# Substitutions in a nanobody against an ASX DEUBAD domain-containing protein

The starting design is a 122-residue nanobody (VHH) for which modelling finds no reliable placement on the target, an ASX DEUBAD domain-containing protein from Pleosporineae (possibly a single domain of it). Every statement about binding rests on a computed assessment of a predicted structure, with nothing measured.

Target: MTLQPPFALFVLDKDITNEYLNNSLVRAYNGDYQSGWNLWVATDSYDDLPPPQQTHQPPPEATKPPLPADFSSPWVGKTVEDCAKWLQEMPVQEGVYAESVNRDYFTAMNEFSKEEDMVLVCRFQNKDNGNTRVDYFPQSTDEVQMQMWTNLGSKFDEQASNYRDARRFEDNKPDRSKFKSGGPY

Starting design: EVQLQASGGGLVQAGGSLRLSCAASGSNIVAYSMAWYRQSPGKERELVAKSVRGILSYADSVKGRFTISNDAAKNTVDLQMNSLKPEDTAVYYCNAKFYVITDDSLEEVEVWGQGTQVTVSS

This is the structural model for those sequences.
Amino acid sequence: MTLQPPFALFVLDKDITNEYLNNSLVRAYNGDYQSGWNLWVATDSYDDLPPPQQTHQPPPEATKPPLPADFSSPWVGKTVEDCAKWLQEMPVQEGVYAESVNRDYFTAMNEFSKEEDMVLVCRFQNKDNGNTRVDYFPQSTDEVQMQMWTNLGSKFDEQASNYRDARRFEDNKPDRSKFKSGGPY
Amino acid sequence: EVQLQASGGGLVQAGGSLRLSCAASGSNIVAYSMAWYRQSPGKERELVAKSVRGILSYADSVKGRFTISNDAAKNTVDLQMNSLKPEDTAVYYCNAKFYVITDDSLEEVEVWGQGTQVTVSS
């Protein structure tokens, strides 16, 4: 059984405290302990990435709480498209079994995360006329690691499409496309 | 607060089977380590079977006869005991480990259930 490499977790909102973030990492771990500590809390330096996986051994642990008391996300105010671009520009790690983090799939915390206990699950799509495109949908913090381990590829595409359609076609619900970075269902 | 409750013990003849269950109550925390131990009178408590991050291991004396499994629907960890022998007679205890974070400190919490008696007669 092959485990997935870690996924970046970009903190996009200033109101996400280190306390909430630490608790969220524990909830994610407890929701799928087989993956271990599988979310890497993103900085803006590729030198801070977890080590790449060299062999078939389980991947190295990503961020294990607690975070440093002075941690401050450099991604506050950024978009999921900014995050995707940064991951796509990660230097290629050659000669490894798996890279430090997944280049195409990642997670983000936004203005809805604390209040709704949700994480955006995101996938980079190919650029469309030079524009970075990201598909996404919300997932609860205690399910995010299971989601990223078991429901990528076509299953992810189905979930993202269902979320997008709910934004466009549900009677009497707010248009979710007007939320800054994606909101709850 | 997580509490464990072990059940399913009883009297059985040699060659028989029993299924023990360990139910967790309290919070929605799922343990990364679940184990069954047993203790016979006058002996130290010994590990029987464990699941650590989904990796199973068994004491040599029970391999091939006992199976540890999770039942997510019931939120239990079960021990299926087949081909029971009189030397399996013991009080069986379940054990769980999980992480919590308190005051910015990551802590490992270990919880024990109350035992359930298994008696295997000749």
């Amino acid at each position: 059984m092959t485990l997935q490499p870690p996924f970046a977790l970009f903190v996009l909102d200033k109101d996400i405290t280190n306390e909430y973030l630490n608790n969220s990492l524990v909830r994610a771990y407890n929701g799928d302990y087989q993956s271990g500590w599988n979310l890497w809390v993103a900085t803006d330096s590729y030198d801070d990435l977890p080590p790449p996986q060299q062999t078939h051994q389980p991947p190295p642990e990503a961020t294990k709480p607690p975070l440093p008391a002075d941690f401050s996300s450099p991604w506050v105010g950024k978009t999921v498209e900014d995050c995707a671009k940064w991951l796509q520009e990660m230097p290629v790690q050659e000669g490894v079994y798996a890279e430090s983090v997944n280049r195409d799939y990642f997670t983000a915390m936004n203005e809805f995360s604390k209040e709704e206990d949700m994480v955006l699950v995101c996938r980079f799509q190919n650029k469309d006329n030079g524009n970075t495109r990201v598909d996404y949908f919300p997932q609860s913090t205690d399910e995010v690691q299971m989601q990223m381990w078991t429901n990528l590829g076509s299953k992810f595409d189905e979930q993202a499409s269902n979320y997008r359609d709910a934004r466009r076609f549900e009677d009497n619900k707010p248009d979710r496309s007007k939320f800054k970075s994606g909101g709850p269902y | 607060e997580v509490q464990l409750q072990a059940s399913g013990g009883g009297l059985v003849q040699a060659g028989g089977s029993l299924r023990l269950s360990c139910a967790a109550s309290g919070s929605n925390i799922v343990a990364y380590s679940m184990a069954w131990y047993r203790q016979s009178p006058g002996k130290e408590r010994e590990l029987v079977a464990k699941s650590v991050r989904g990796i199973l291991s068994y004491a040599d004396s029970v391999k091939g006869r006992f199976t540890i499994s999770n039942d997510a629907a019931k939120n239990t960890v079960d021990l299926q005991m087949n081909s029971l022998k009189p030397e399996d007679t013991a009080v069986y205890y379940c054990n769980a480990k999980f992480y919590v974070i308190t005051d910015d400190s990551l802590e490992e919490v270990e919880v024990w259930g109350q035992g359930t008696q298994v008696t295997v007669s000749s």

Numbering runs sequentially along each chain, without an antibody scheme. Residues belong to the binder unless marked as the target's. Each trial modifies the parent sequence, the best design up to that point.

## Trial 1: G54R, Y99V

With G54R in CDR2 and Y99V in CDR3, the design is predicted to bind more weakly. Neither version docks convincingly, so contacts cannot explain the difference. The starting design remains the parent sequence.

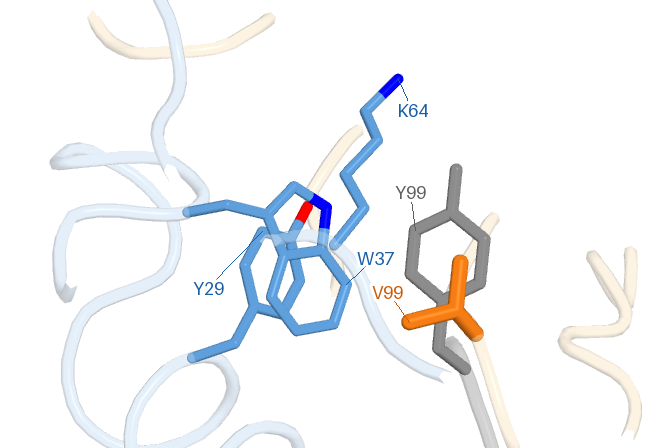
Y99V near target Y29, W37 and K64, with the old side chain gray, the new one orange and target residues blue. These views use one predicted model apiece and draw its polar contacts as dashes; the text follows the consensus of the predictions, so the two can differ.

## Trial 2: V52E, R53G, G54R, F98L

V52E, R53G and G54R in CDR2, together with F98L in CDR3, are predicted to bind far better. A defined pose emerges. R54 forms a salt bridge with target D32, hydrogen-bonds to target S35 and rests against target Q34, M146 and W149. E52 lies against target Y33, while G53 grazes target Y33 and Q34, and L98 brushes target N30.

Moving the arginine along by one position may let it reach an acidic partner while glycine leaves room beside it, though no substitution is tested alone. All four carry forward.

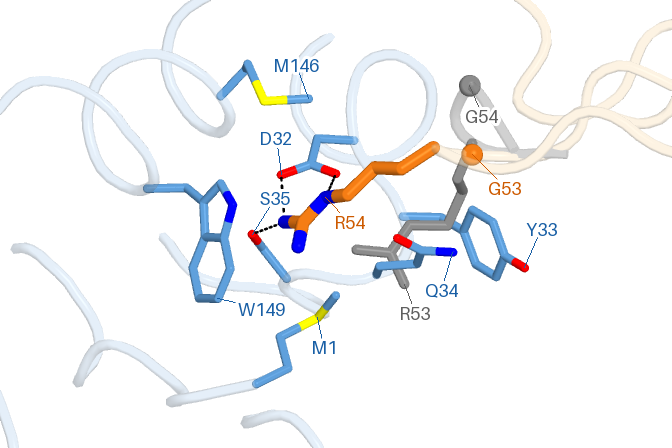
G54R and R53G near target D32, Y33, Q34, S35, M146 and W149, with the old binder overlaid on the new pose.

## Trial 3: G53R, Y99N, D104T, E107D

Combining G53R with Y99N, D104T and E107D in CDR3 gives a design predicted to bind much more weakly. Its placement becomes uncertain. In the parent sequence, Y99 sits against target Y29 and W37 and makes a backbone hydrogen bond to target N30. Losing that ring or crowding position 53 could be responsible, since D104 only skims target P66 and E107 has no lasting partner. All four are discarded.

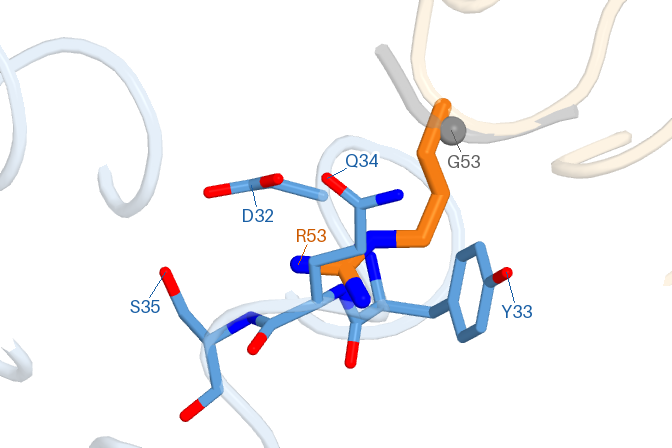
G53R near target D32, Y33, Q34 and S35, with the variant overlaid on the parent pose.

## Trial 4: N28S, Y99D

N28S in CDR1 and Y99D yield a variant predicted to bind worse. Position 28 loses its backbone hydrogen bond to target R27. D99 retains the contacts with target Y29 and N30 but loses target W37, plausibly because aspartate is shorter than tyrosine. Either loss may matter, and the parent sequence stands.

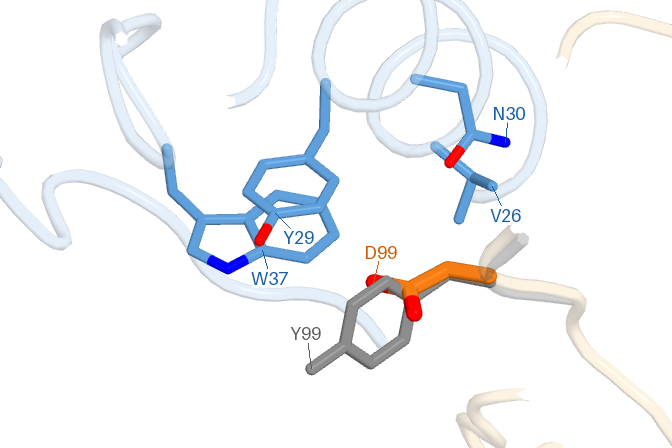
Y99D among target V26, Y29, N30 and W37.

## Trial 5: D104S, L106M

After D104S and L106M, the binder is predicted to bind far worse. It no longer docks reliably. Position 104 is peripheral, whereas L106 nestles against target W37 and K64. Flexible methionine may fit there less well than branched leucine, although the two effects cannot be separated. Neither is kept.

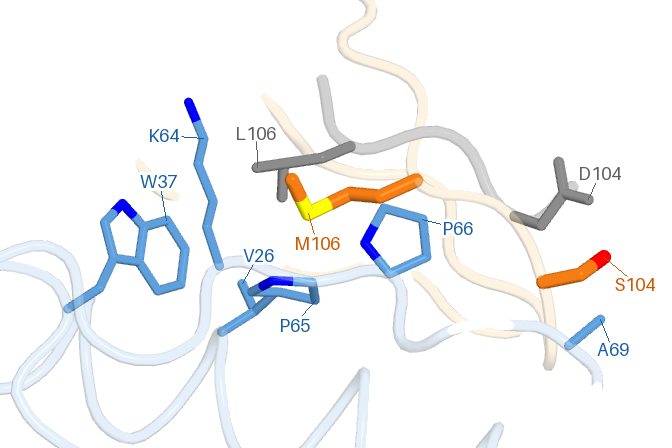
L106M and D104S near target V26, W37, K64, P65 and P66.

## Trial 6: N28S, L98D

Paired with L98D, N28S is predicted to bind much more weakly than the parent sequence. The pose dissolves. N28S is compatible with docking in trial 4, which casts suspicion on L98D. L98 only brushes target N30, so a charge here might disturb the loop itself. The pair is dropped.

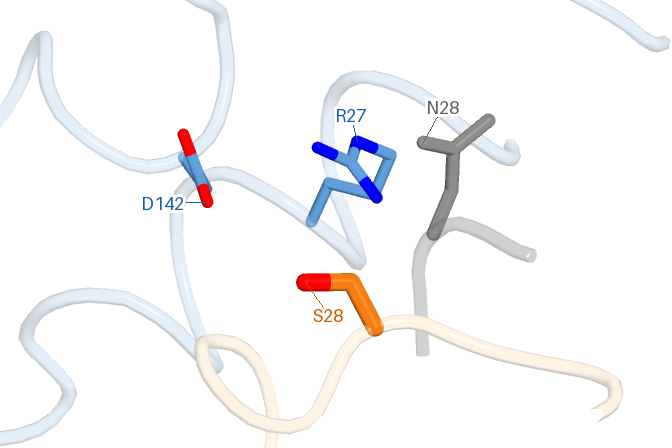
N28S near target R27 and D142, with the variant overlaid on the parent pose.

## Trial 7: G53L, L106K

The G53L and L106K variant is predicted to bind far worse. No dependable pose remains. Leucine adds bulk beside target Y33 and Q34, and lysine brings a positive charge to the contact with target W37 and K64. Crowding and repulsion are both plausible, and the parent sequence is retained.

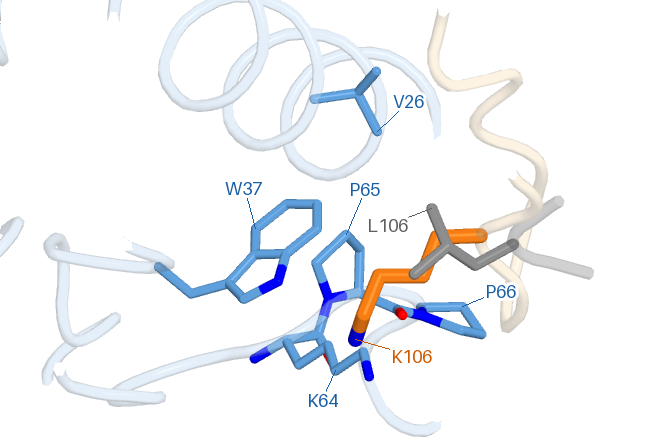
L106K near target V26, W37, K64, P65 and P66, with the variant overlaid on the parent pose.

## Trial 8: N28P, G53E

With N28P and G53E, the nanobody is predicted to bind much more weakly. Its position is unresolved. Proline constrains the backbone that hydrogen-bonds to target R27, while glutamate removes glycine's flexibility and small size next to target Y33 and Q34. Either could be costly, and neither carries forward.

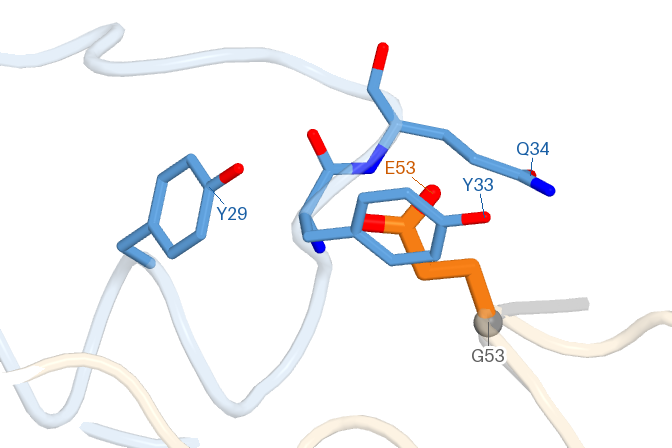
G53E near target Y29, Y33 and Q34, with the variant overlaid on the parent pose.

## Trial 9: L56I, D104T

L56I in CDR2 plus D104T is predicted to bind more tightly. Local contacts do not explain this: position 56 has no persistent partner, and position 104 still just grazes target P66.

The pose shifts, however. N28 gives up its backbone hydrogen bond to target R27 and settles against target E19. V30 trades its contact and backbone hydrogen bond with target N30 for contacts with target N23 and V26. The benefit may therefore be indirect. This variant becomes the parent sequence.

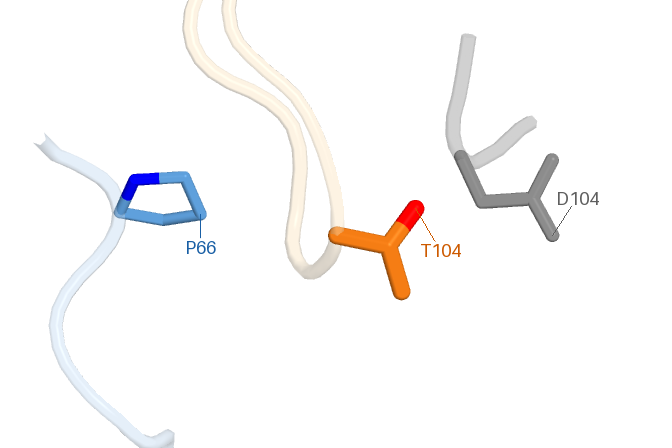
D104T beside target P66, with the old binder overlaid on the new pose.

## Trial 10: I29L, Y32L

Two CDR1 substitutions, I29L and Y32L, give a binder predicted to bind far worse. Docking becomes unreliable. I29 and Y32 only skim target N23 and N30, respectively, so direct contacts explain little. They may instead support the loop's shape, and both are restored.

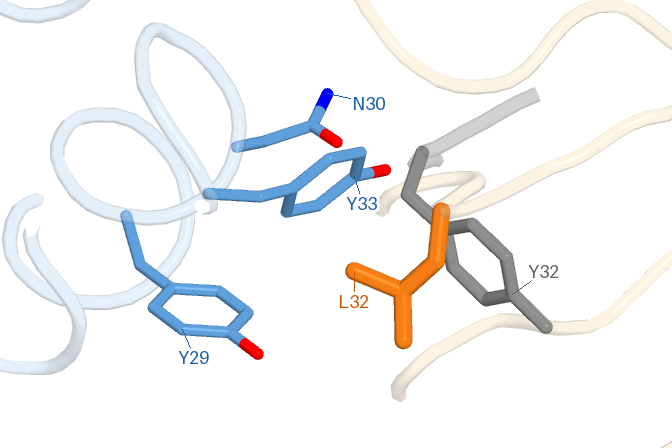
Y32L near target Y29, N30 and Y33.

## Trial 11: R54Y, L106Y

A design carrying R54Y and L106Y is predicted to bind much more weakly. It has no settled placement. In the shifted parent pose, R54 lightly touches target G31 and D142, and L106 rests on target W37. Removing a positive charge near an acid may hurt, as may replacing leucine with a larger ring. The parent sequence is unchanged.

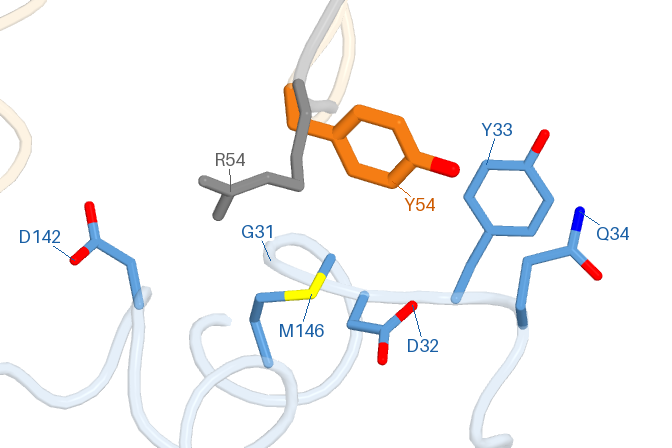
R54Y near target G31, D32, Y33, Q34, D142 and M146, with the variant overlaid on the parent pose.

## Trial 12: G53R, S57T, T104D, S105A

Together, G53R, S57T, T104D and S105A are predicted to bind far worse. Position 53 swaps a faint contact with target N30 for one with target S35, and position 57 stays unengaged. Position 104 still brushes target P66, while position 105 stops doing so. These small changes do not account for the drop, though the set does undo two previously adopted substitutions. It is set aside.

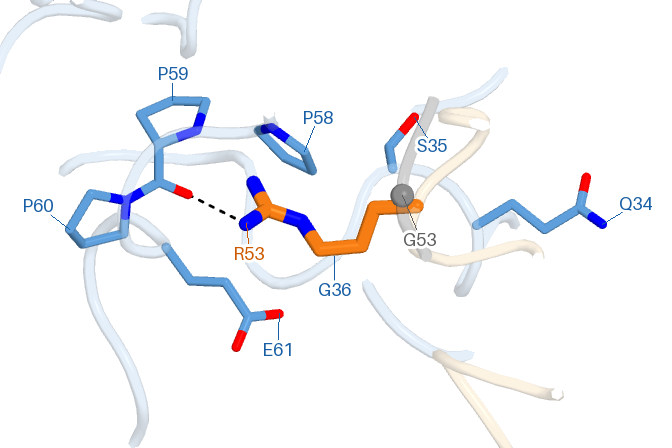
G53R near target Q34, S35, G36 and P58 to E61, with the old binder overlaid on the new pose.

## Trial 13: Y99N, I101V, D103E, L106F

Changing CDR3 by Y99N, I101V, D103E and L106F produces a variant predicted to bind much more weakly. The pose is lost. In the parent sequence, Y99 meets target V26, I101 fits among target N22, N23, V26 and P66, and L106 meets target W37. D103 only grazes target P66. Reshaping three close contacts at once probably spoils the fit, and none of the substitutions is kept.

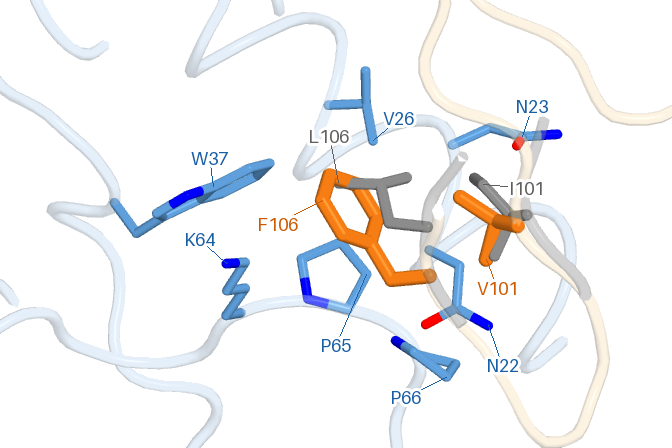
I101V and L106F near target N22, N23, V26, W37, K64, P65 and P66.

## Trial 14: S57T, Y99R

With S57T and Y99R, the design is predicted to bind better. Position 57 still has no regular partner. R99 keeps tyrosine's contact with target V26, adds target Y29 and hydrogen-bonds to target N30 and Y33. Elsewhere, Y32 now rests against target N30, and framework A72 against target D142.

Arginine's long stem and hydrogen-bonding tip seem suited to this partly polar surface, although its contribution is not isolated. Both substitutions enter the parent sequence.

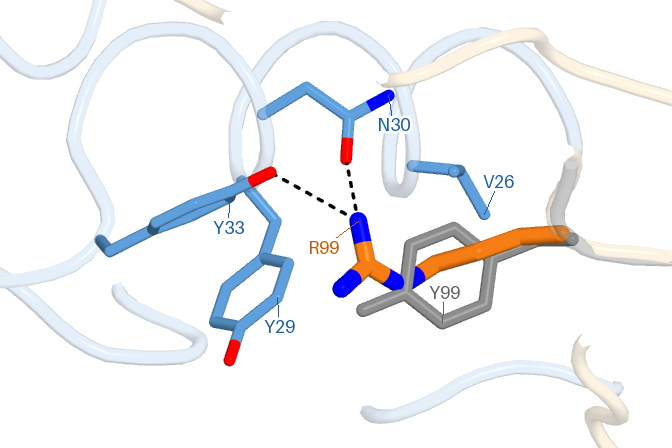
Y99R among target V26, Y29, N30 and Y33.

## Trial 15: I101Q, T104L

I101Q combined with T104L is predicted to bind far worse. The binder cannot be placed with confidence. Glutamine puts a polar amide where isoleucine fits among target N22, N23, V26 and P66. That seems the likelier cause, since T104 only skims target P66, but an indirect effect from position 104 remains possible. Both are rejected.

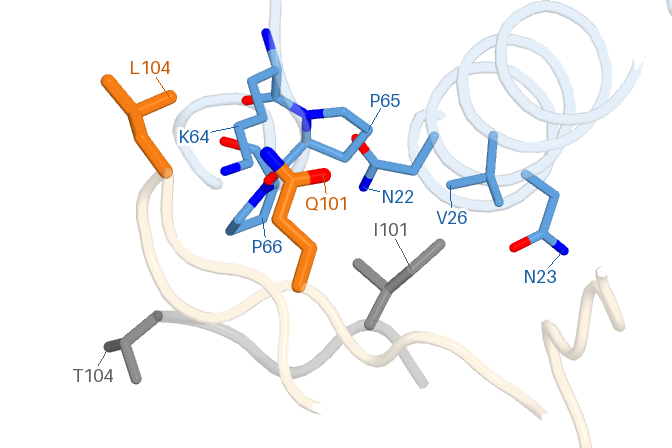
I101Q and T104L near target N22, N23, V26, K64, P65 and P66, with the variant overlaid on the parent pose.

## The final design and what the target favors

The best design comes from trial 14 and carries V52E, R53G, G54R, L56I, S57T, F98L, Y99R and D104T. It has a confidently modelled interface and is predicted to bind far more tightly than the starting design.

Final design: EVQLQASGGGLVQAGGSLRLSCAASGSNIVAYSMAWYRQSPGKERELVAKSEGRIITYADSVKGRFTISNDAAKNTVDLQMNSLKPEDTAVYYCNAKLRVITDTSLEEVEVWGQGTQVTVSS

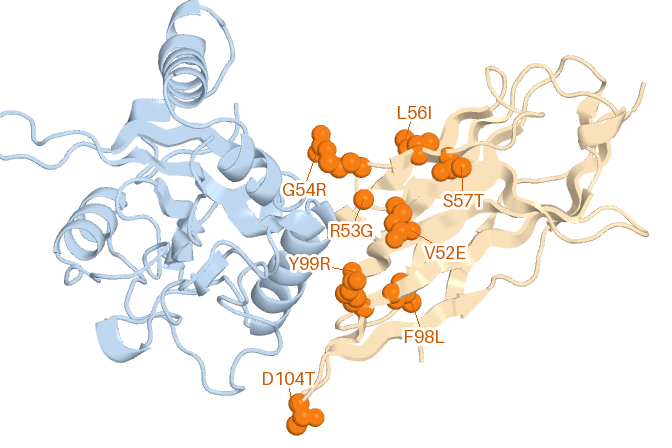
The final complex, with the target pale blue, the binder pale orange and side chains that differ from the start as orange spheres.

The predictions favor a binder that covers the target's helical surface from E19 to Y33. In CDR3, that means a long hydrogen-bond donor at 99 reaching target N30 and Y33, a branched hydrophobic side chain at 101 between target V26 and P66, and leucine at 106 against target W37.

In CDR1, N28 and A31 make backbone hydrogen bonds to target E19 and N30, respectively. Compact V30 fits against target N23, V26 and R27, and Y32 against target N30. CDR2 favors glycine at 53 and arginine at 54, which now forms a salt bridge with target E143 and lies against target M146. Small framework residues complete the interface, with A72 against target R27 and D142, and A73 against target D117.

The predictions argue against any added bulk at 53, short side chains at 99, smaller or polar ones at 101, and replacing L106. Lightly engaged I29, Y32 and L98 also merit caution. Because every trial combines substitutions, these preferences for individual positions remain inferences.